# Single-residue variants of an antibody Fv designed against a staphylococcal YxeA family protein

Target, a YxeA family protein from Staphylococcus: MIKKETSYAIVKLNTQYYQDLSIYSKQGEKRSYKVSFNGYNPSEQYVKLKHKGTYVEHIEYISKQSFPSLK

Starting Fv, with heavy (H:) and light (L:) chains each numbered sequentially: VH: QVQLVQSGAEVKKPGASVKVSCKASGYTFTQSVMHWVRQAPGQGLEWMGRIYADTGNTKYAPRLQDRVTMTRDTSTSTVYMELSSLRSEDTAVYYCARDSVSSFFDYWGQGTTVTVSS VL: DVVMTQSPLSLPVTLGQPASISCKSSQSLVLSNGFNLLHWFQQRPGQSPRRLIYKVSNLDSGVPDRFSGSGSGTDFTLKISRVEAEDVGVYYCMQPSWDPSTFGQGTRLEIK

Predicted structure:
Amino acid sequence: MIKKETSYAIVKLNTQYYQDLSIYSKQGEKRSYKVSFNGYNPSEQYVKLKHKGTYVEHIEYISKQSFPSLK
Amino acid sequence: QVQLVQSGAEVKKPGASVKVSCKASGYTFTQSVMHWVRQAPGQGLEWMGRIYADTGNTKYAPRLQDRVTMTRDTSTSTVYMELSSLRSEDTAVYYCARDSVSSFFDYWGQGTTVTVSS
Amino acid sequence: DVVMTQSPLSLPVTLGQPASISCKSSQSLVLSNGFNLLHWFQQRPGQSPRRLIYKVSNLDSGVPDRFSGSGSGTDFTLKISRVEAEDVGVYYCMQPSWDPSTFGQGTRLEIK
């Protein structure tokens, strides 16, 4: 059973199609794999995602202040 | 469960306008993108444009951009497509369809028949 | 605009036999990251379209595994390994990579 995880990503502005993104844990550690998914707001760039491995189930846009410090 | 319910059939004369609605339920409306696609009788599918439910921003197919307007009402979780200066060639079934985070066009409305005749 | 060309446009098939539908795009659907965005839809008589396959080869939930998709670049194929009566309808490929999103003309599958 693949467990649900929470990760964070910075996405490009002016698109909703996010491809081959590096994703980070809540502690700011880079995961060993990349993900692709669709957004719903091309004006936002800080994303919190819920996923099982490379399969992204849900995203939300968060503030820069809420985004973890990357290591 | 996700549901997209469209407004009823319309009969219009050339030169008039039509406004079709698509009411969404079963998901967070503002965290989605809605597309409109039409199908003339016996013909294939034509993409008309999309609206980002969060911001209300739109992208229209170039062939229609002078005549199409898409809007939404977040309080009713409803998207609207208005097509002006109607021609007989606009006779079609009009569908709304949404994107999901992992895929494209995963749920479709039931379709709205618009008939343009003199 | 990216033109999507399907062949054949009419596909009569004997029950239980395989079917194959080609979709060719006028431009490469390979994005800078190597990713191909090509989807297949089924429209049964009198119904709204239903997505069958997303991103070339991924089956949607509830789609029988007798359906498969393949291809890359400009050439894509939908296959049904064994056609059943419920498969009657029109099949469309679609690309969302370039605005405007565009569909193929459709392939009408019938039981002969």

All structures and outcomes described here are computed predictions, and none has been measured.

## Trial 1. H:Y52V

In this model, H:Y52V appears to leave the binder far worse at binding the target. The original tyrosine, in CDR-H2, hydrogen-bonds to target Q16 and lies against Q16, Y40 and P42 (target residues carry no prefix). With valine, the Fv cannot be placed reliably on the target, probably because so short a side chain cannot span the surface that the ring covers. The starting Fv remains the working design, the best so far and the basis for the next edit.

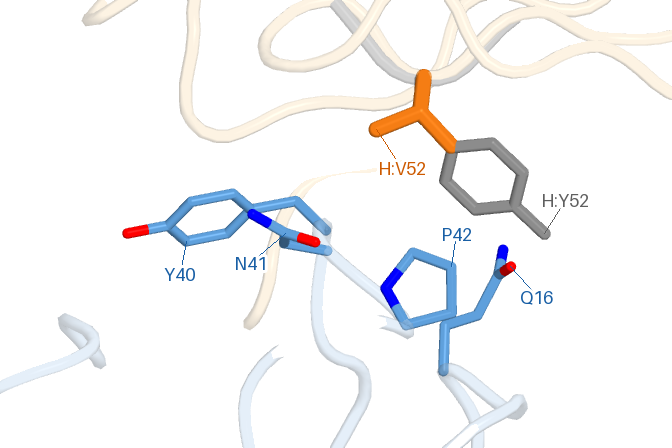
H:Y52V overlaid on the earlier design's pose, with the old side chain in gray, the new one in orange and target Q16, Y40, N41 and P42 in blue. In every panel, a dashed line is a polar contact in that particular model; only those that persist from model to model count as bonds in the text.

## Trial 2. H:V33A

When introduced into the working design, H:V33A is predicted to impair binding severely. This CDR-H1 valine only grazes target Q16, G39 and Y40, yet the alanine variant has no dependable binding mode. Such light contacts hardly explain the loss, though the valine may fill space that supports neighbouring interface residues. Valine is retained.

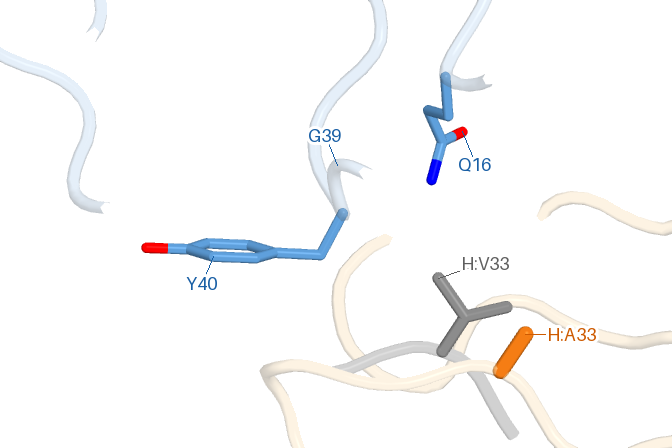
H:V33A beside target Q16, G39 and Y40.

## Trial 3. H:D54N

Compared with the working design, H:D54N produces much tighter predicted binding. The CDR-H2 aspartate hydrogen-bonds to target N41, and asparagine keeps that bond while also resting against Y40. Elsewhere, hydrogen bonds appear from H:Q31 to target H58 and from L:K55 to target Q19. A neutral amide plausibly costs less to bury beside an aromatic ring than a carboxylate of similar size. The edit is carried forward.

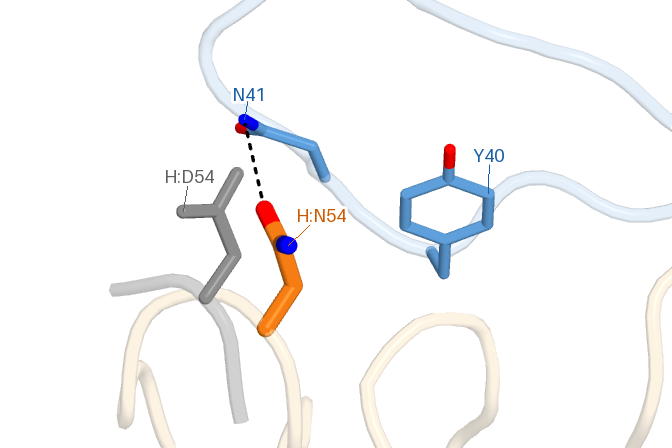
H:D54N with target Y40 and N41.

## Trial 4. L:S97L

Variant L:S97L gives a loss of predicted affinity. Neither serine nor leucine at this CDR-L3 position touches the target consistently. Elsewhere, H:V101 gains contact with target V56 and loses it with Y40, while H:D99 no longer rests on Y17, nor L:L37 on Q19. The effect seems indirect, perhaps arising as the larger side chain displaces adjacent loops. The working design keeps serine.

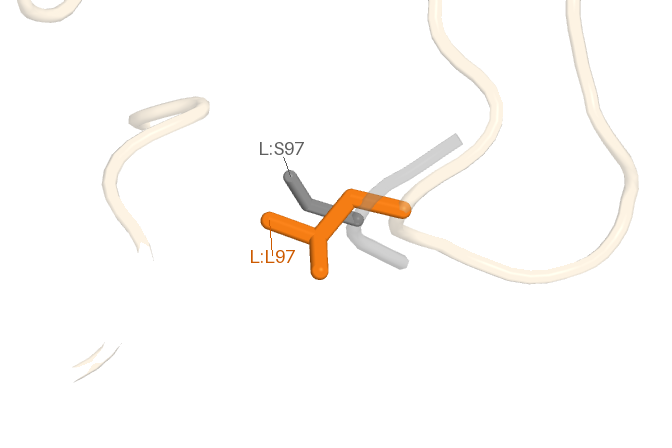
L:S97L, with no target residue near enough to be drawn.

## Trial 5. H:S100L

The H:S100L variant gains predicted affinity. Both residues hydrogen-bond to target N38 through the CDR-H3 backbone, so the direct contact does not account for the gain. Around it, H:V101 now meets target F37, H:S102 bonds to the backbone of V56, and H:R50 settles against Q16. H:Q31 loses its bond to H58, and H:D99 loses its contacts with Y17. Leucine may favor a loop shape that fits the target better. The edit joins H:D54N in the working design.

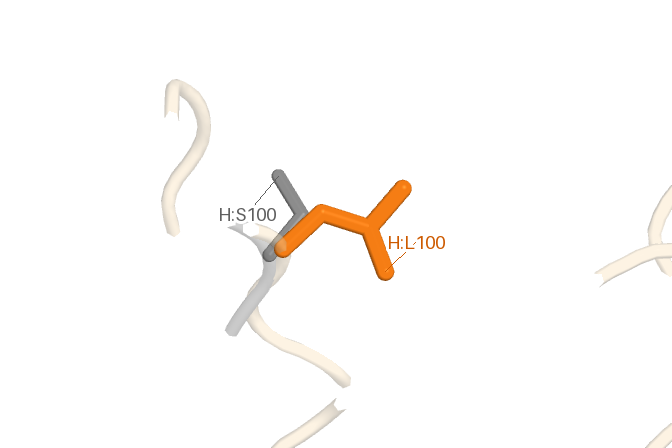
H:S100L, with no target residue within drawing range.

## Trial 6. H:Y52N

In this model, H:Y52N appears to make the Fv a much poorer binder. The tyrosine covers target Q16, Y40 and P42 in the working design, whereas the asparagine variant yields no trustworthy complex. A small polar group apparently cannot replace the broad face that a ring offers to the target's tyrosine and proline. The edit is dropped.

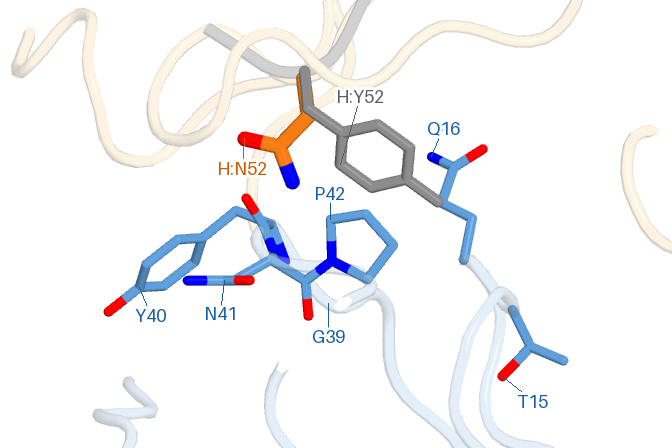
H:Y52N overlaid on the earlier design's pose, among target residues including Q16, Y40 and P42.

## Trial 7. H:R50E

Introducing H:R50E greatly impairs modelled binding. The CDR-H2 arginine lies along target Q16 and hydrogen-bonds to it, but glutamate scarcely reaches that residue. L:L31 also loses contact with Q19, and L:S32 its hydrogen bonds to D20. New contacts from H:D99 to Y17 and from L:F35 to Y17 and Q19 do not compensate. Shorter reach, the loss of hydrogen-bond donors and the reversed charge could each contribute. Arginine stays.

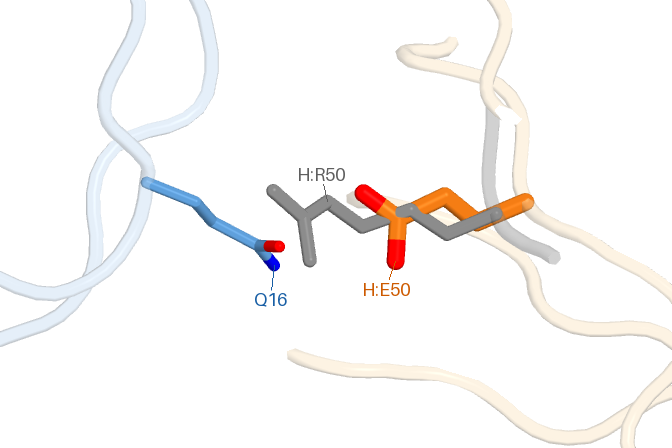
H:R50E next to target Q16.

## Trial 8. H:S102Y

Relative to the working design, H:S102Y produces far looser computed binding. The CDR-H3 serine sits against target Y55 and hydrogen-bonds to the backbone of V56, both in a strand. With tyrosine, the placement of the Fv becomes uncertain. Serine's close approach to the strand probably leaves little room for a ring, and the tyrosine hydroxyl would extend too far to make the same bond. The working design is unchanged.

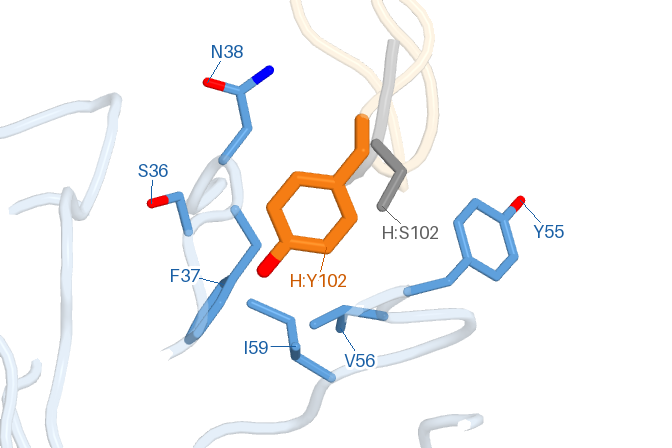
H:S102Y overlaid on the earlier design's pose, with target S36, F37, N38, Y55, V56 and I59.

## Trial 9. H:S102F

Variant H:S102F shows a large loss of predicted affinity. Where serine engages target Y55 and the V56 backbone, phenylalanine gives no reliable arrangement from which to read contacts. Its similarity to tyrosine in this respect points to their shared bulk as the likely problem, although both also remove the serine hydroxyl. Serine is kept.

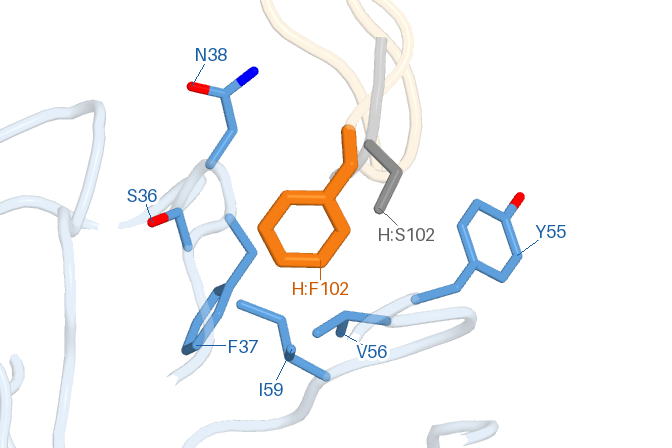
H:S102F overlaid on the earlier design's pose, among target residues including F37, Y55 and V56.

## Trial 10. H:Y52L

The H:Y52L variant loses a great deal of predicted affinity. Leucine preserves the tyrosine's contacts with target Q16 and P42 but gives up Y40. Its neighbours loosen too: H:V33 and H:R50 no longer press against Q16, nor H:N57 against P42. Hydrophobic character alone thus seems insufficient, and a flat ring may be needed to bridge the whole patch. The edit is not adopted.

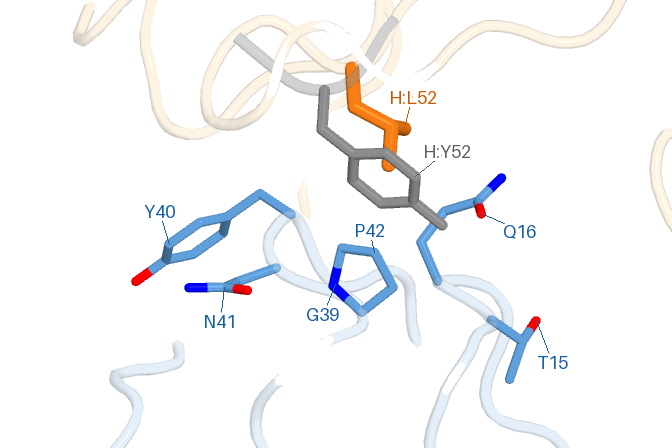
H:Y52L with target T15, Q16, G39, Y40, N41 and P42.

## Trial 11. H:Q31I

In this model, H:Q31I appears to leave the Fv much worse at binding. Glutamine and isoleucine at this CDR-H1 position both lean on target Y40, and the only contact lost is between L:L37 and target Y17. The contacts do not explain a drop of this size. One possibility is that a branched, nonpolar residue is poorly suited to a site that favors a flexible, polar one. The working design retains glutamine.

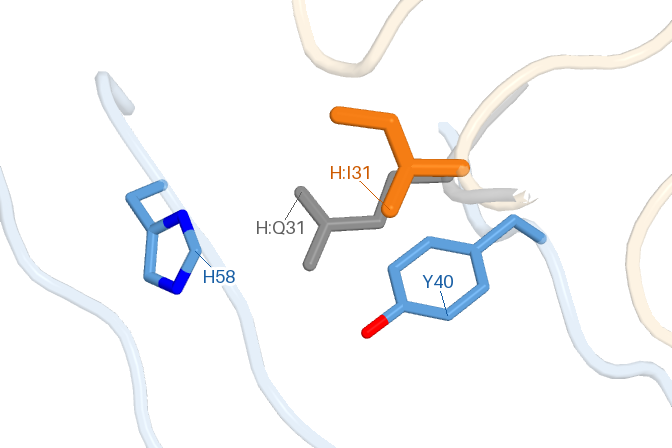
H:Q31I near target Y40 and H58.

## Trial 12. L:L37G

When introduced into this binder, L:L37G is expected to impair binding. The CDR-L1 leucine touches target Y17, whereas glycine makes no lasting target contact. Hydrogen bonds form from H:Q31 to H58, H:D99 to Y17 and L:N33 to the Y17 backbone. However, H:R50 no longer rests on Q16, nor L:L31 on Q19, and the L:S32 backbone releases D20. Leucine probably provides a nonpolar support that helps seat this target loop, and it is retained.

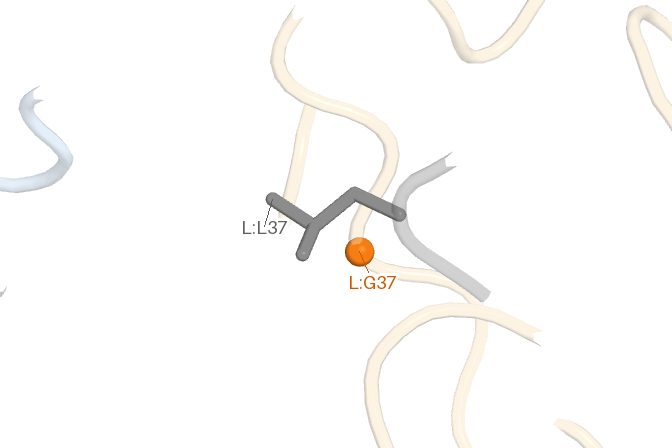
L:L37G with the old binder overlaid on the new pose and no target residue close enough to show.

## Trial 13. H:N54E

Set against the working design, H:N54E produces much looser predicted binding. Asparagine contacts target Y40 and hydrogen-bonds to N41. Glutamate holds neither contact, and the Fv adopts a different pose. Both acidic residues tried here fare far worse than asparagine, which suggests that negative charge is unwelcome, with the extra length of glutamate a possible further penalty. Asparagine stays.

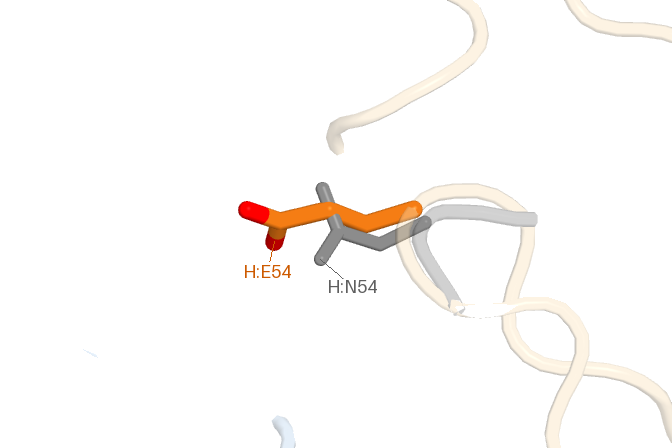
H:N54E with the old binder overlaid on the new pose and no target residue within drawing range.

## Trial 14. H:Q31R

Variant H:Q31R gives a gain in predicted affinity. In the working design, glutamine contacts only target Y40. Arginine keeps that contact, lies against H58, and hydrogen-bonds to both H58 and the backbone of I59. Its long side chain, tipped with hydrogen-bond donors, appears well suited to reaching past the Y40 loop to the nearby strand. The edit is carried forward with H:D54N and H:S100L.

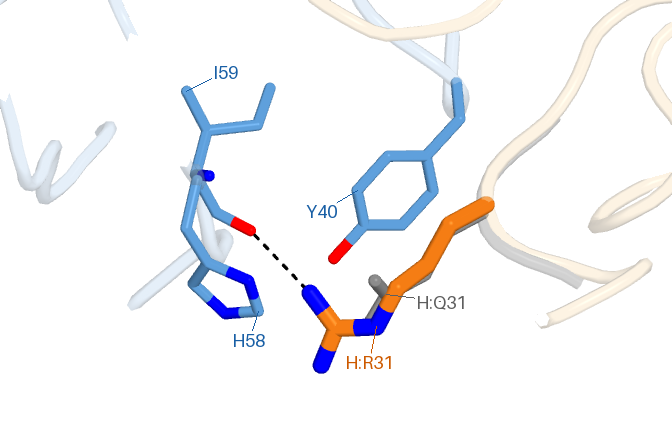
H:Q31R with target Y40, H58 and I59.

## Trial 15. H:R31W

The H:R31W variant loses modelled affinity. Tryptophan still lies against target Y40 and H58, but the hydrogen bonds to H58 and the I59 backbone disappear, as does the contact between L:L37 and Y17. This suggests that arginine's advantage depends on its polar tip as well as on the surface it covers. The working design keeps arginine.

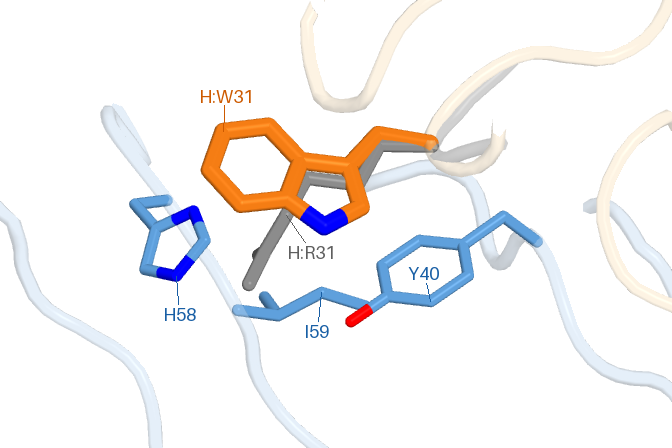
H:R31W beside target Y40, H58 and I59.

## Trial 16. H:Y52V

In this model, H:Y52V, now made in the updated working design, again appears to leave the binder far worse at binding. The tyrosine covers target Q16, Y40 and P42 and here hydrogen-bonds to the Q16 backbone. With valine, no well-defined complex emerges. The edits accepted since trial 1 evidently do not offset the loss of the ring, and tyrosine is retained.

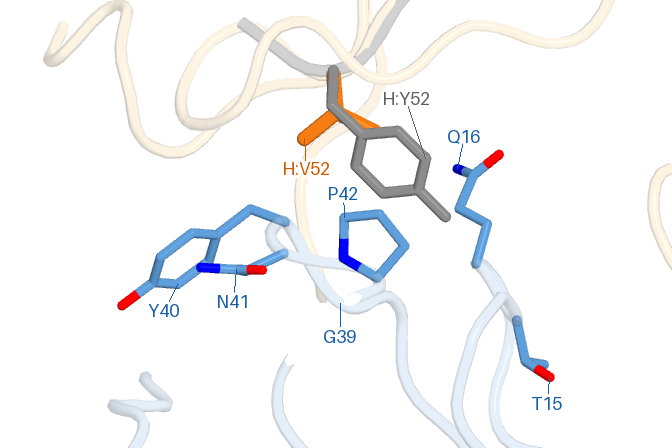
H:Y52V overlaid on the earlier design's pose, with target T15, Q16, G39, Y40, N41 and P42.

## Best design and what the predictions favor

The best design of the series carries H:Q31R, H:D54N and H:S100L. Its interface is modelled with confidence, and it is predicted to bind far better than the starting Fv.

Final sequence: VH: QVQLVQSGAEVKKPGASVKVSCKASGYTFTRSVMHWVRQAPGQGLEWMGRIYANTGNTKYAPRLQDRVTMTRDTSTSTVYMELSSLRSEDTAVYYCARDLVSSFFDYWGQGTTVTVSS VL: DVVMTQSPLSLPVTLGQPASISCKSSQSLVLSNGFNLLHWFQQRPGQSPRRLIYKVSNLDSGVPDRFSGSGSGTDFTLKISRVEAEDVGVYYCMQPSWDPSTFGQGTRLEIK

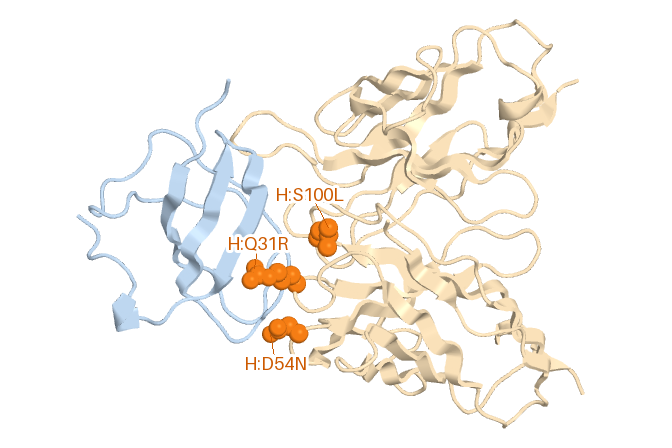
The whole final complex, with the target in pale blue, the binder in pale orange and the side chains that differ from the start as orange spheres.

The predictions favor an interface carried mainly by the heavy chain. Around target Q16, Y40, N41 and P42, they prefer the aromatic ring of H:Y52, the long, basic H:R50, the modest nonpolar bulk of H:V33 and a neutral amide at H:54. At H:31, a long hydrogen-bond donor that reaches H58 and the I59 backbone does best. CDR-H3 holds target N38 through backbone hydrogen bonds, with a small serine preferred at H:102 beside Y55 and V56, and leucine at H:100 apparently helping indirectly. In the light chain, leucine is favored at L:37 against Y17, and serine over leucine at L:97.

The predictions argue against smaller, nonaromatic residues at H:52, acidic residues at H:50 or H:54, aromatic bulk at H:102, isoleucine or tryptophan at H:31, and trimming the side chains of H:V33 or L:L37.